A tryptophan sits in a loop of this target, a response regulator transcription factor from Sphingobium, next to a methionine and a pair of prolines. That loop and the helices beside it form the site for a 68-residue minibinder. Every structure and every effect on binding described here is predicted by computation rather than measured.

Target sequence: MTPASIVICDDHPLLVRGLADLIAGSDRFRVVATCGDGMHGLSAISALRPDLAVIDIAMPKMNGLELFVQARAAGWTGRGLLLTAAISDDETVHAVAAGVNGIVLKETAGTTLIDALEAVLAGQRWMPPDVLQAAVGRARASRDNSPLAMLTPREREVALMIADGRSNREAASALGLSEGTIKTHIRTIFEKLGADNRTAVALLVARSGARSEISFRR

Starting binder: MFEFESSEEYYRRVKAKLEEFAERVSKIKNEDEFLDELEKFYNEYIKPRNMHKLTWDLSQVFLKFMNQ

Predicted structure:
């Protein structure tokens, strides 16, 4: 049986040697090239058309995600595993969206790489659970910095009025709107903020004001 | 009585639960509520067995919500 061919792209020579040695211990895989940057990696993948590529996400000249995307655009049909040093790297989540076949943490590659390669070669996907947990944490941190960001400018004005304790009639008068329009805005504000009463909205407004750096975002 | 469940048997069982989960959370509009439900599913089904394949499947649900 012919071993599956692998190209390794990483700018850390001792890691590349370690990965190549690890892979050489398996009858299932064969390293056919190693490259120290994304541009040489793209050339090697184009010329050798490997079954798999193990690609460091943080490389000089062309990062690993760019390398994968360009190799796909050039017609490469093999499977890509990205290596990452940190689960907090924003490009790791973007790699999932771009359709890479697996993600391996450099810290655990010595114990997980062969399993990941076998799974990906068999048509499965490979992603450490901590990567998703970190992505959720980043999404929450973004929300905490801009709790009112989901509101339109008009909805934000209404939310500020009810946080100040104004009645629907008072908010309507202040904004030049009907009381019915205010009620509609309040319902939407409740749905968008996950609030079930005016006090909950007021607390969210106070939290955003305590940070003093509320920015407008969509 | 404790019964051993292989990783493949666990994957198939939880995959069905993930499909039900994905449909249920598709109705959620509030991001914090969605993230709470996602973390609950993760902590119950993914983290205890370090399930890399299920992590990928759950990440698709996450990305679908975040890209709306």

Each mutant is made from, and compared with, the best design so far, called the incumbent. Mutations always refer to the binder.

## Positions 32, 38 and 58

What do D32E, L38D and L58E do together? The binder's Asp32 grazes the target's Arg140 and Arg143, Leu38 grazes Val136, and Leu58 rests on Leu132.

The calculation strongly disfavors this mutant and cannot place it reliably. Putting carboxylates against a nonpolar surface is a likely cause, though no mutation is isolated.

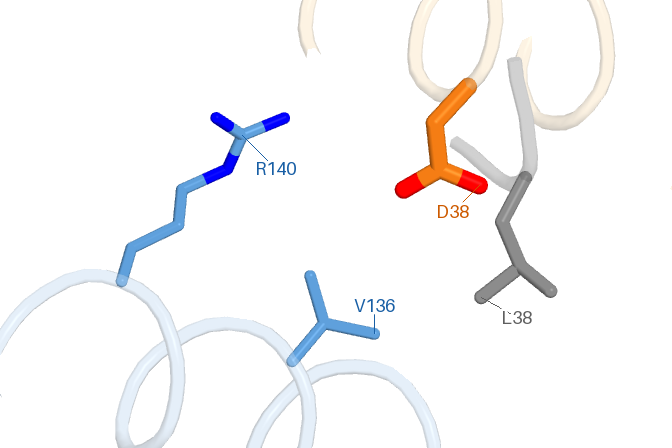
L38D, laid onto the earlier pose near Val136 and Arg140, with the old side chain gray, the new one orange and target residues blue. In every panel, a dashed line is a polar contact in that particular model; the text follows the consensus of the predictions, so the two can differ.

## Positions 30, 53 and 56

How does the combination N30D, K53N and W56F fare? The binder's Asn30 hydrogen-bonds to the target's Lys192 backbone, Lys53 lies against Gln124, and Trp56 against Val96, Arg125 and Met127.

Predicted binding is about unchanged, so the incumbent stays. Asp30 loses its hydrogen bond, Asn53 makes one to Gln124, and Phe56 keeps the tryptophan's partners while adding the target's Val100 and Trp126. Another aromatic ring seems acceptable here, although gains and losses could be cancelling.

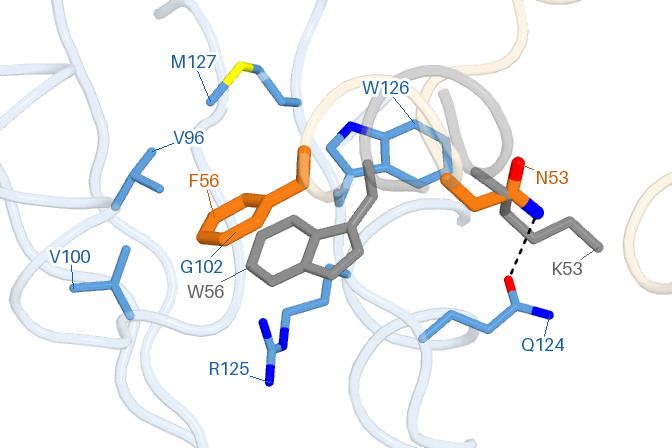
W56F and K53N beside target residues including Val96, Val100, Gln124 and Met127.

## Position 50

What comes of N50R, where the binder's loop residue Asn50 touches the target's Pro129?

The calculation has no real preference, and Asn50 remains. Arginine keeps the proline contact and adds a salt bridge to the target's Asp130, perhaps too exposed to water to be worth much.

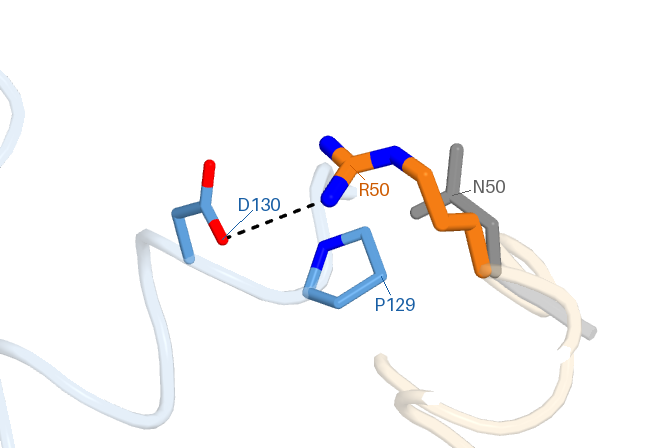
N50R beside the target's Pro129 and Asp130.

## Position 53

How does K53Y affect a position where lysine leans on the target's Gln124?

It is predicted to weaken binding. Tyrosine still touches Gln124, but the binder's Thr55 loses the target's Leu132. The bulky ring may nudge the binder's third helix out of position.

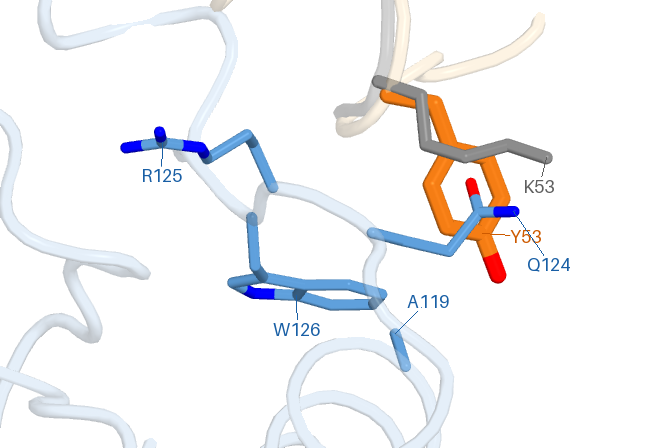
K53Y with the target's Ala119, Gln124, Arg125 and Trp126.

## Position 56

What follows from W56M, given that the tryptophan meets the target's Val96, Arg125 and Met127?

The mutant is a far poorer predicted binder, with no dependable pose. Since phenylalanine was tolerated in an earlier combination, the position probably needs a broad, flat ring that flexible methionine cannot imitate.

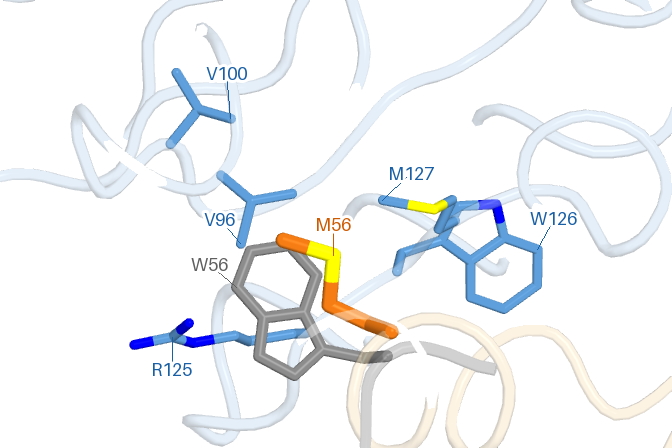
W56M among target residues including Val96, Arg125 and Met127.

## Positions 32, 39 and 46

What about D32Y, E39A and I46M? The binder's Asp32 brushes the target's Arg140 and Arg143, Glu39 contacts Val136 and forms a salt bridge with Arg140, and Ile46 sits on Pro129.

This set is greatly inferior by the score, and its placement is uncertain. Removing acids near the arginines may be responsible, but the mutations cannot be judged separately.

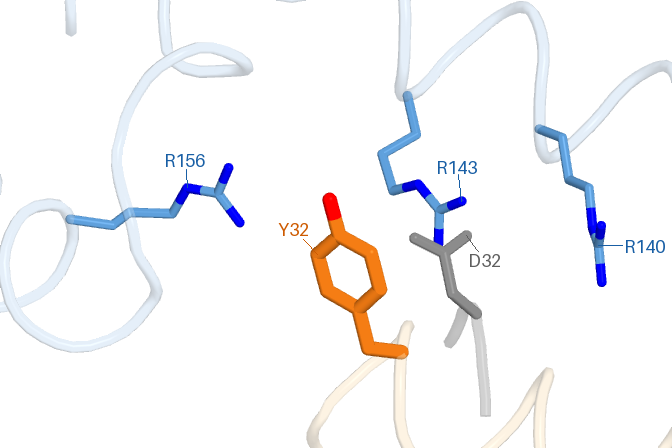
D32Y near the target's Arg140, Arg143 and Arg156.

## Position 63

What does L63E do where leucine covers the target's Val93, Val96 and Ala97?

Predicted binding hardly moves, and the incumbent stands. Glutamate retains only Val93. Tolerance of a charge suggests that leucine contributes little at this edge of the site.

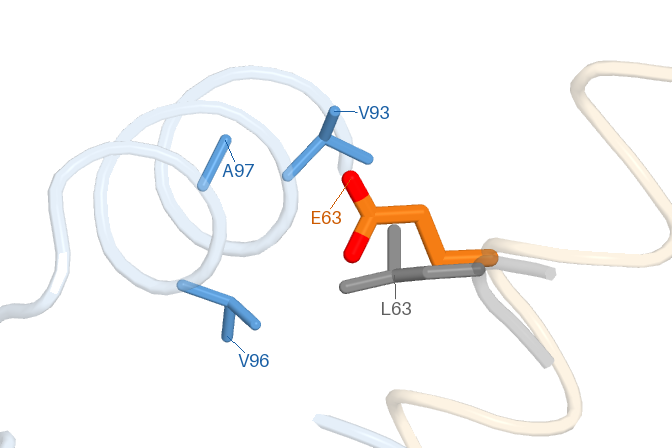
L63E beside the target's Val93, Val96 and Ala97.

## Positions 47, 53 and 63

How do K47M, K53T and L63F perform? The binder's Lys47 just reaches the target's Gln133, Lys53 meets Gln124, and Leu63 covers Val93, Val96 and Ala97.

The calculation favors this mutant, which becomes the incumbent with all three mutations. Met47 has no lasting target contact, Thr53 stays on Gln124, and Phe63 lies against Asp89, Thr92, Val93 and Ala135.

Elsewhere, the binder's Trp56 gains the target's Ile103, Gln60 gains Val96, and Met66 gains Ala139. The binder's Asn30 and Leu35 lose their hydrogen bonds to the target, and Leu35 leaves Val136. The third helix may be better seated, but credit belongs to the set.

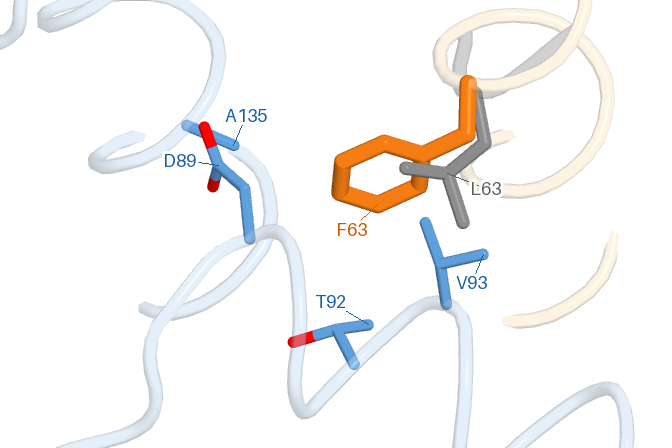
L63F with the target's Asp89, Thr92, Val93 and Ala135, the old binder laid onto the new pose.

## Positions 35, 42 and 63

What is the effect of L35N, Y42Q and F63M? The binder's Leu35 rests on the target's Arg140, Tyr42 on Pro129, and Phe63 on the patch around Val93.

They are predicted to weaken binding sharply, and no trustworthy pose emerges. Both binding helices give up a large packing side chain or more, which may explain the combined loss.

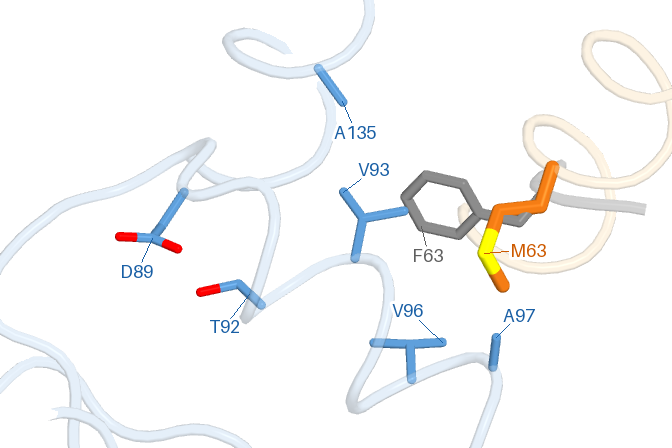
F63M near target residues including Asp89, Thr92, Val93 and Ala135.

## Position 59

What does S59A change, with serine lying against the target's Met127?

The two designs are about level by the score, so serine stays. Alanine makes the same contact, suggesting that the hydroxyl is dispensable.

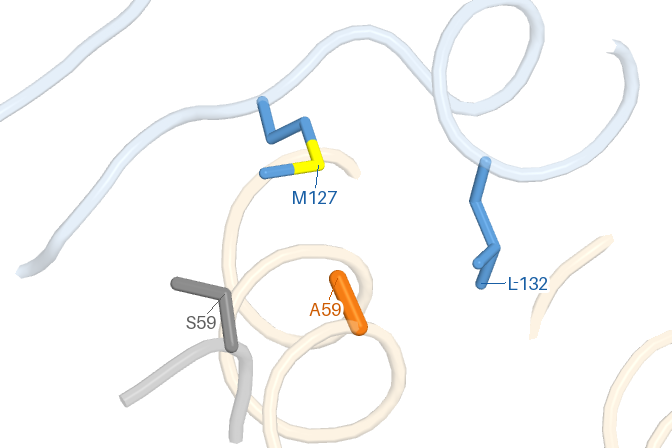
S59A beside the target's Met127 and Leu132.

## Positions 32, 52 and 67

How do D32W, H52R and N67M compare with the incumbent? The binder's Asp32 now forms salt bridges with the target's Arg140 and Arg143. His52 lines the stretch from Trp126 to Pro129, with a backbone hydrogen bond to Met127, and Asn67 skims Val93.

The result is a much poorer predicted binder. Trp32 touches the target's Arg143, Leu148 and Arg156 but forfeits the salt bridges. Arg52 keeps the backbone bond while losing its packing against Met127 and Pro128. Met67 meets Val93 and Phe216, and the binder's Tyr42 gains a hydrogen bond to Gln133. The additions apparently cannot repay the losses.

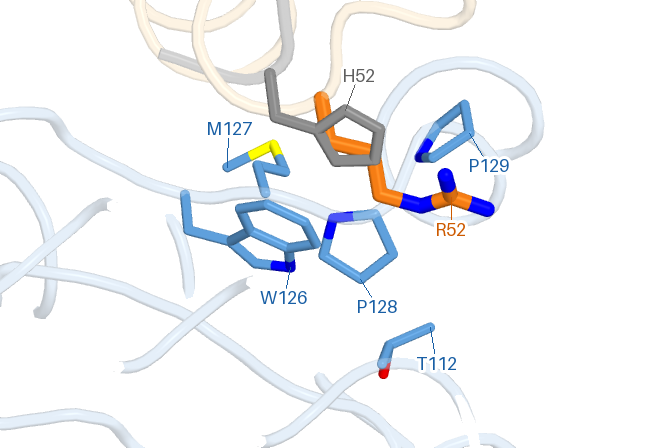
H52R along the target's Trp126, Met127, Pro128 and Pro129.

## Position 32

What happens with D32Q alone, at the aspartate paired with the target's Arg140 and Arg143?

The calculation disfavors it. Glutamine offers only a hydrogen bond to Arg140, and the binder's Gln60 slips off the target's Val96. Negative charge probably matters beside these arginines.

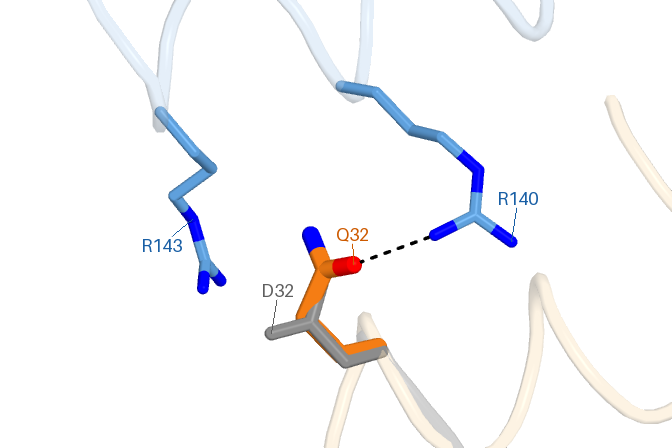
D32Q with the target's Arg140 and Arg143, the old binder laid onto the new pose.

## Positions 31, 38 and 56

Where do E31Y, L38F and W56H lead? The binder's Glu31 touches the target's Arg143, and Leu38 lightly meets Leu132 and Val136. Trp56 nestles among Val96, Val100 through Ile103, Arg125 and Met127.

The mutant is far inferior by the score and cannot be positioned with confidence. Histidine may be too small and polar for the tryptophan's pocket, though the other mutations could contribute.

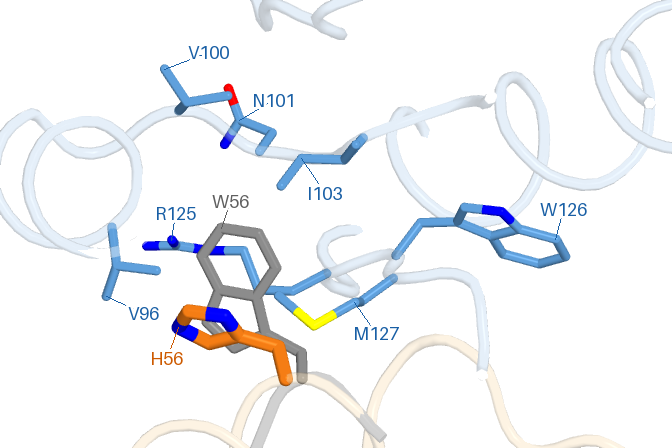
W56H, laid onto the earlier pose among target residues including Val96, Val100, Ile103 and Met127.

## Positions 32, 52 and 66

What results from D32Y, H52M and M66D? The binder's Asp32 pairs with the target's arginines, His52 follows the Trp126 loop, and Met66 touches Ala139.

Binding is predicted to weaken greatly. Met52 preserves the histidine's contacts. Tyr32 exchanges the salt bridges for hydrogen bonds to the target's Arg143 and Asp144 and packing on Arg143 and Arg156. Asp66 loses steady contact, and the binder's Gln60 leaves Val96. Positions 32 and 66 are thus the likelier causes.

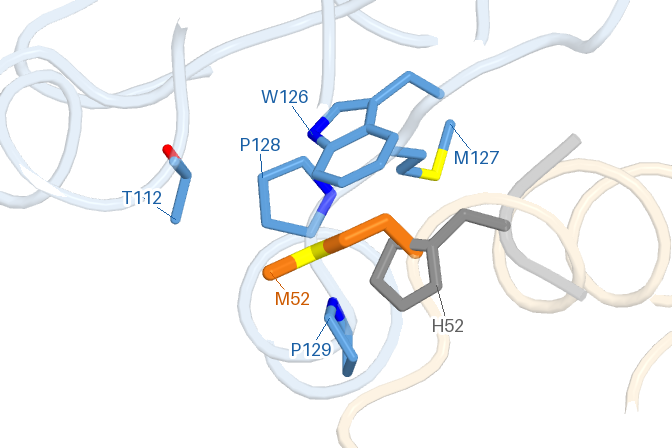
H52M beside target residues including Trp126, Met127, Pro128 and Pro129.

## Position 42

How does Y42L fare, where tyrosine rests on the target's Pro129?

It yields a better predicted binder and becomes the incumbent. Leu42 contacts the target's Gln133 instead. The binder's Ile46 and Met47 settle onto Pro129 and Leu35 reaches Ala139, while Phe63 loses Ala135. The smaller side chain may let the second helix fit more closely.

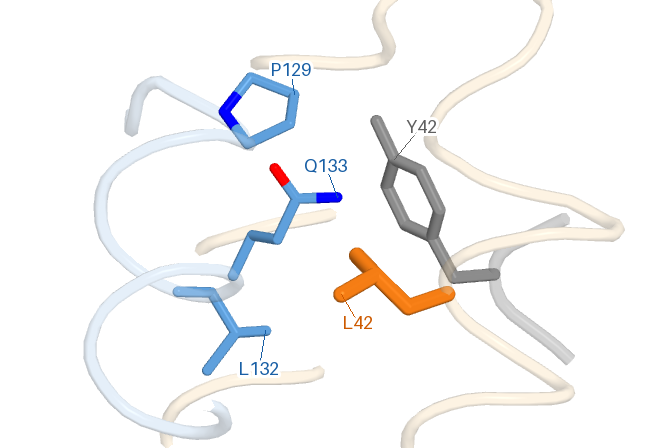
Y42L with the target's Pro129, Leu132 and Gln133.

## Position 50 in a new setting

What does N50R do in this incumbent, whose Asn50 still touches the target's Pro129?

Predicted binding is again much the same, and the mutation is not kept. Arginine forms the salt bridge to Asp130 but gives up the proline contact, possibly an even trade.

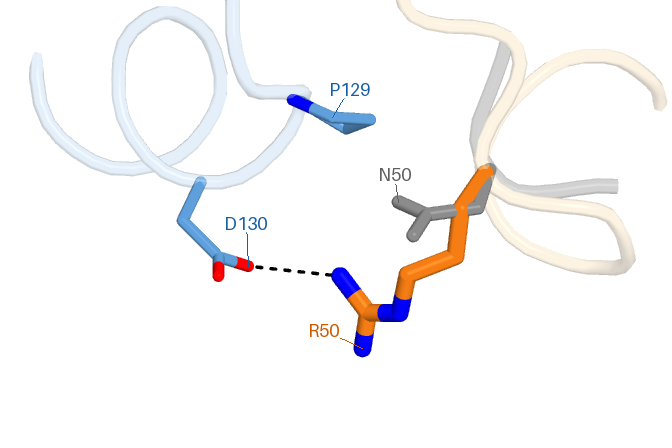
N50R near the target's Pro129 and Asp130.

## The resulting design

The best design carries Y42L, K47M, K53T and L63F. It is a far better predicted binder than the start, with a confidently modelled interface.

Final binder: MFEFESSEEYYRRVKAKLEEFAERVSKIKNEDEFLDELEKFLNEYIMPRNMHTLTWDLSQVFFKFMNQ

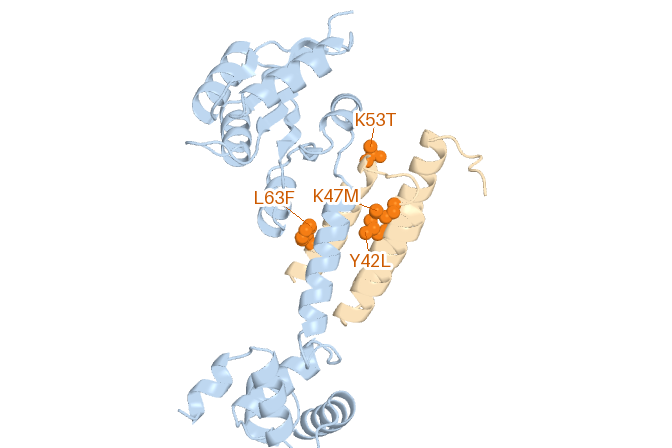
The whole final complex, target pale blue and binder pale orange, with side chains that differ from the start as orange spheres.

## What the target wants

The predictions favor a large aromatic at binder position 56, in the pocket by the target's Val96, Ile103 and Met127. The binder's His52 and Thr55 follow the target's Trp126 loop, while Leu38, Leu58 and Phe62 cover the nonpolar face formed by Leu132 and Val136. Leucine is preferred to tyrosine at binder position 42, and Thr53 and Phe63 are supported as part of a combination with Met47.

Facing the target's Arg140 and Arg143, the predictions favor keeping the binder acidic. Asp36 and Glu39 form the salt bridges to Arg140 in the final model. Asp32 only rests against Arg143 there, but every mutant replacing it was disfavored.

The changes to avoid are methionine at binder position 56, tyrosine at 53, glutamine at 32 and, less certainly, acids at 38, 58 and 66. An added salt bridge to the target's Asp130 brings no predicted gain.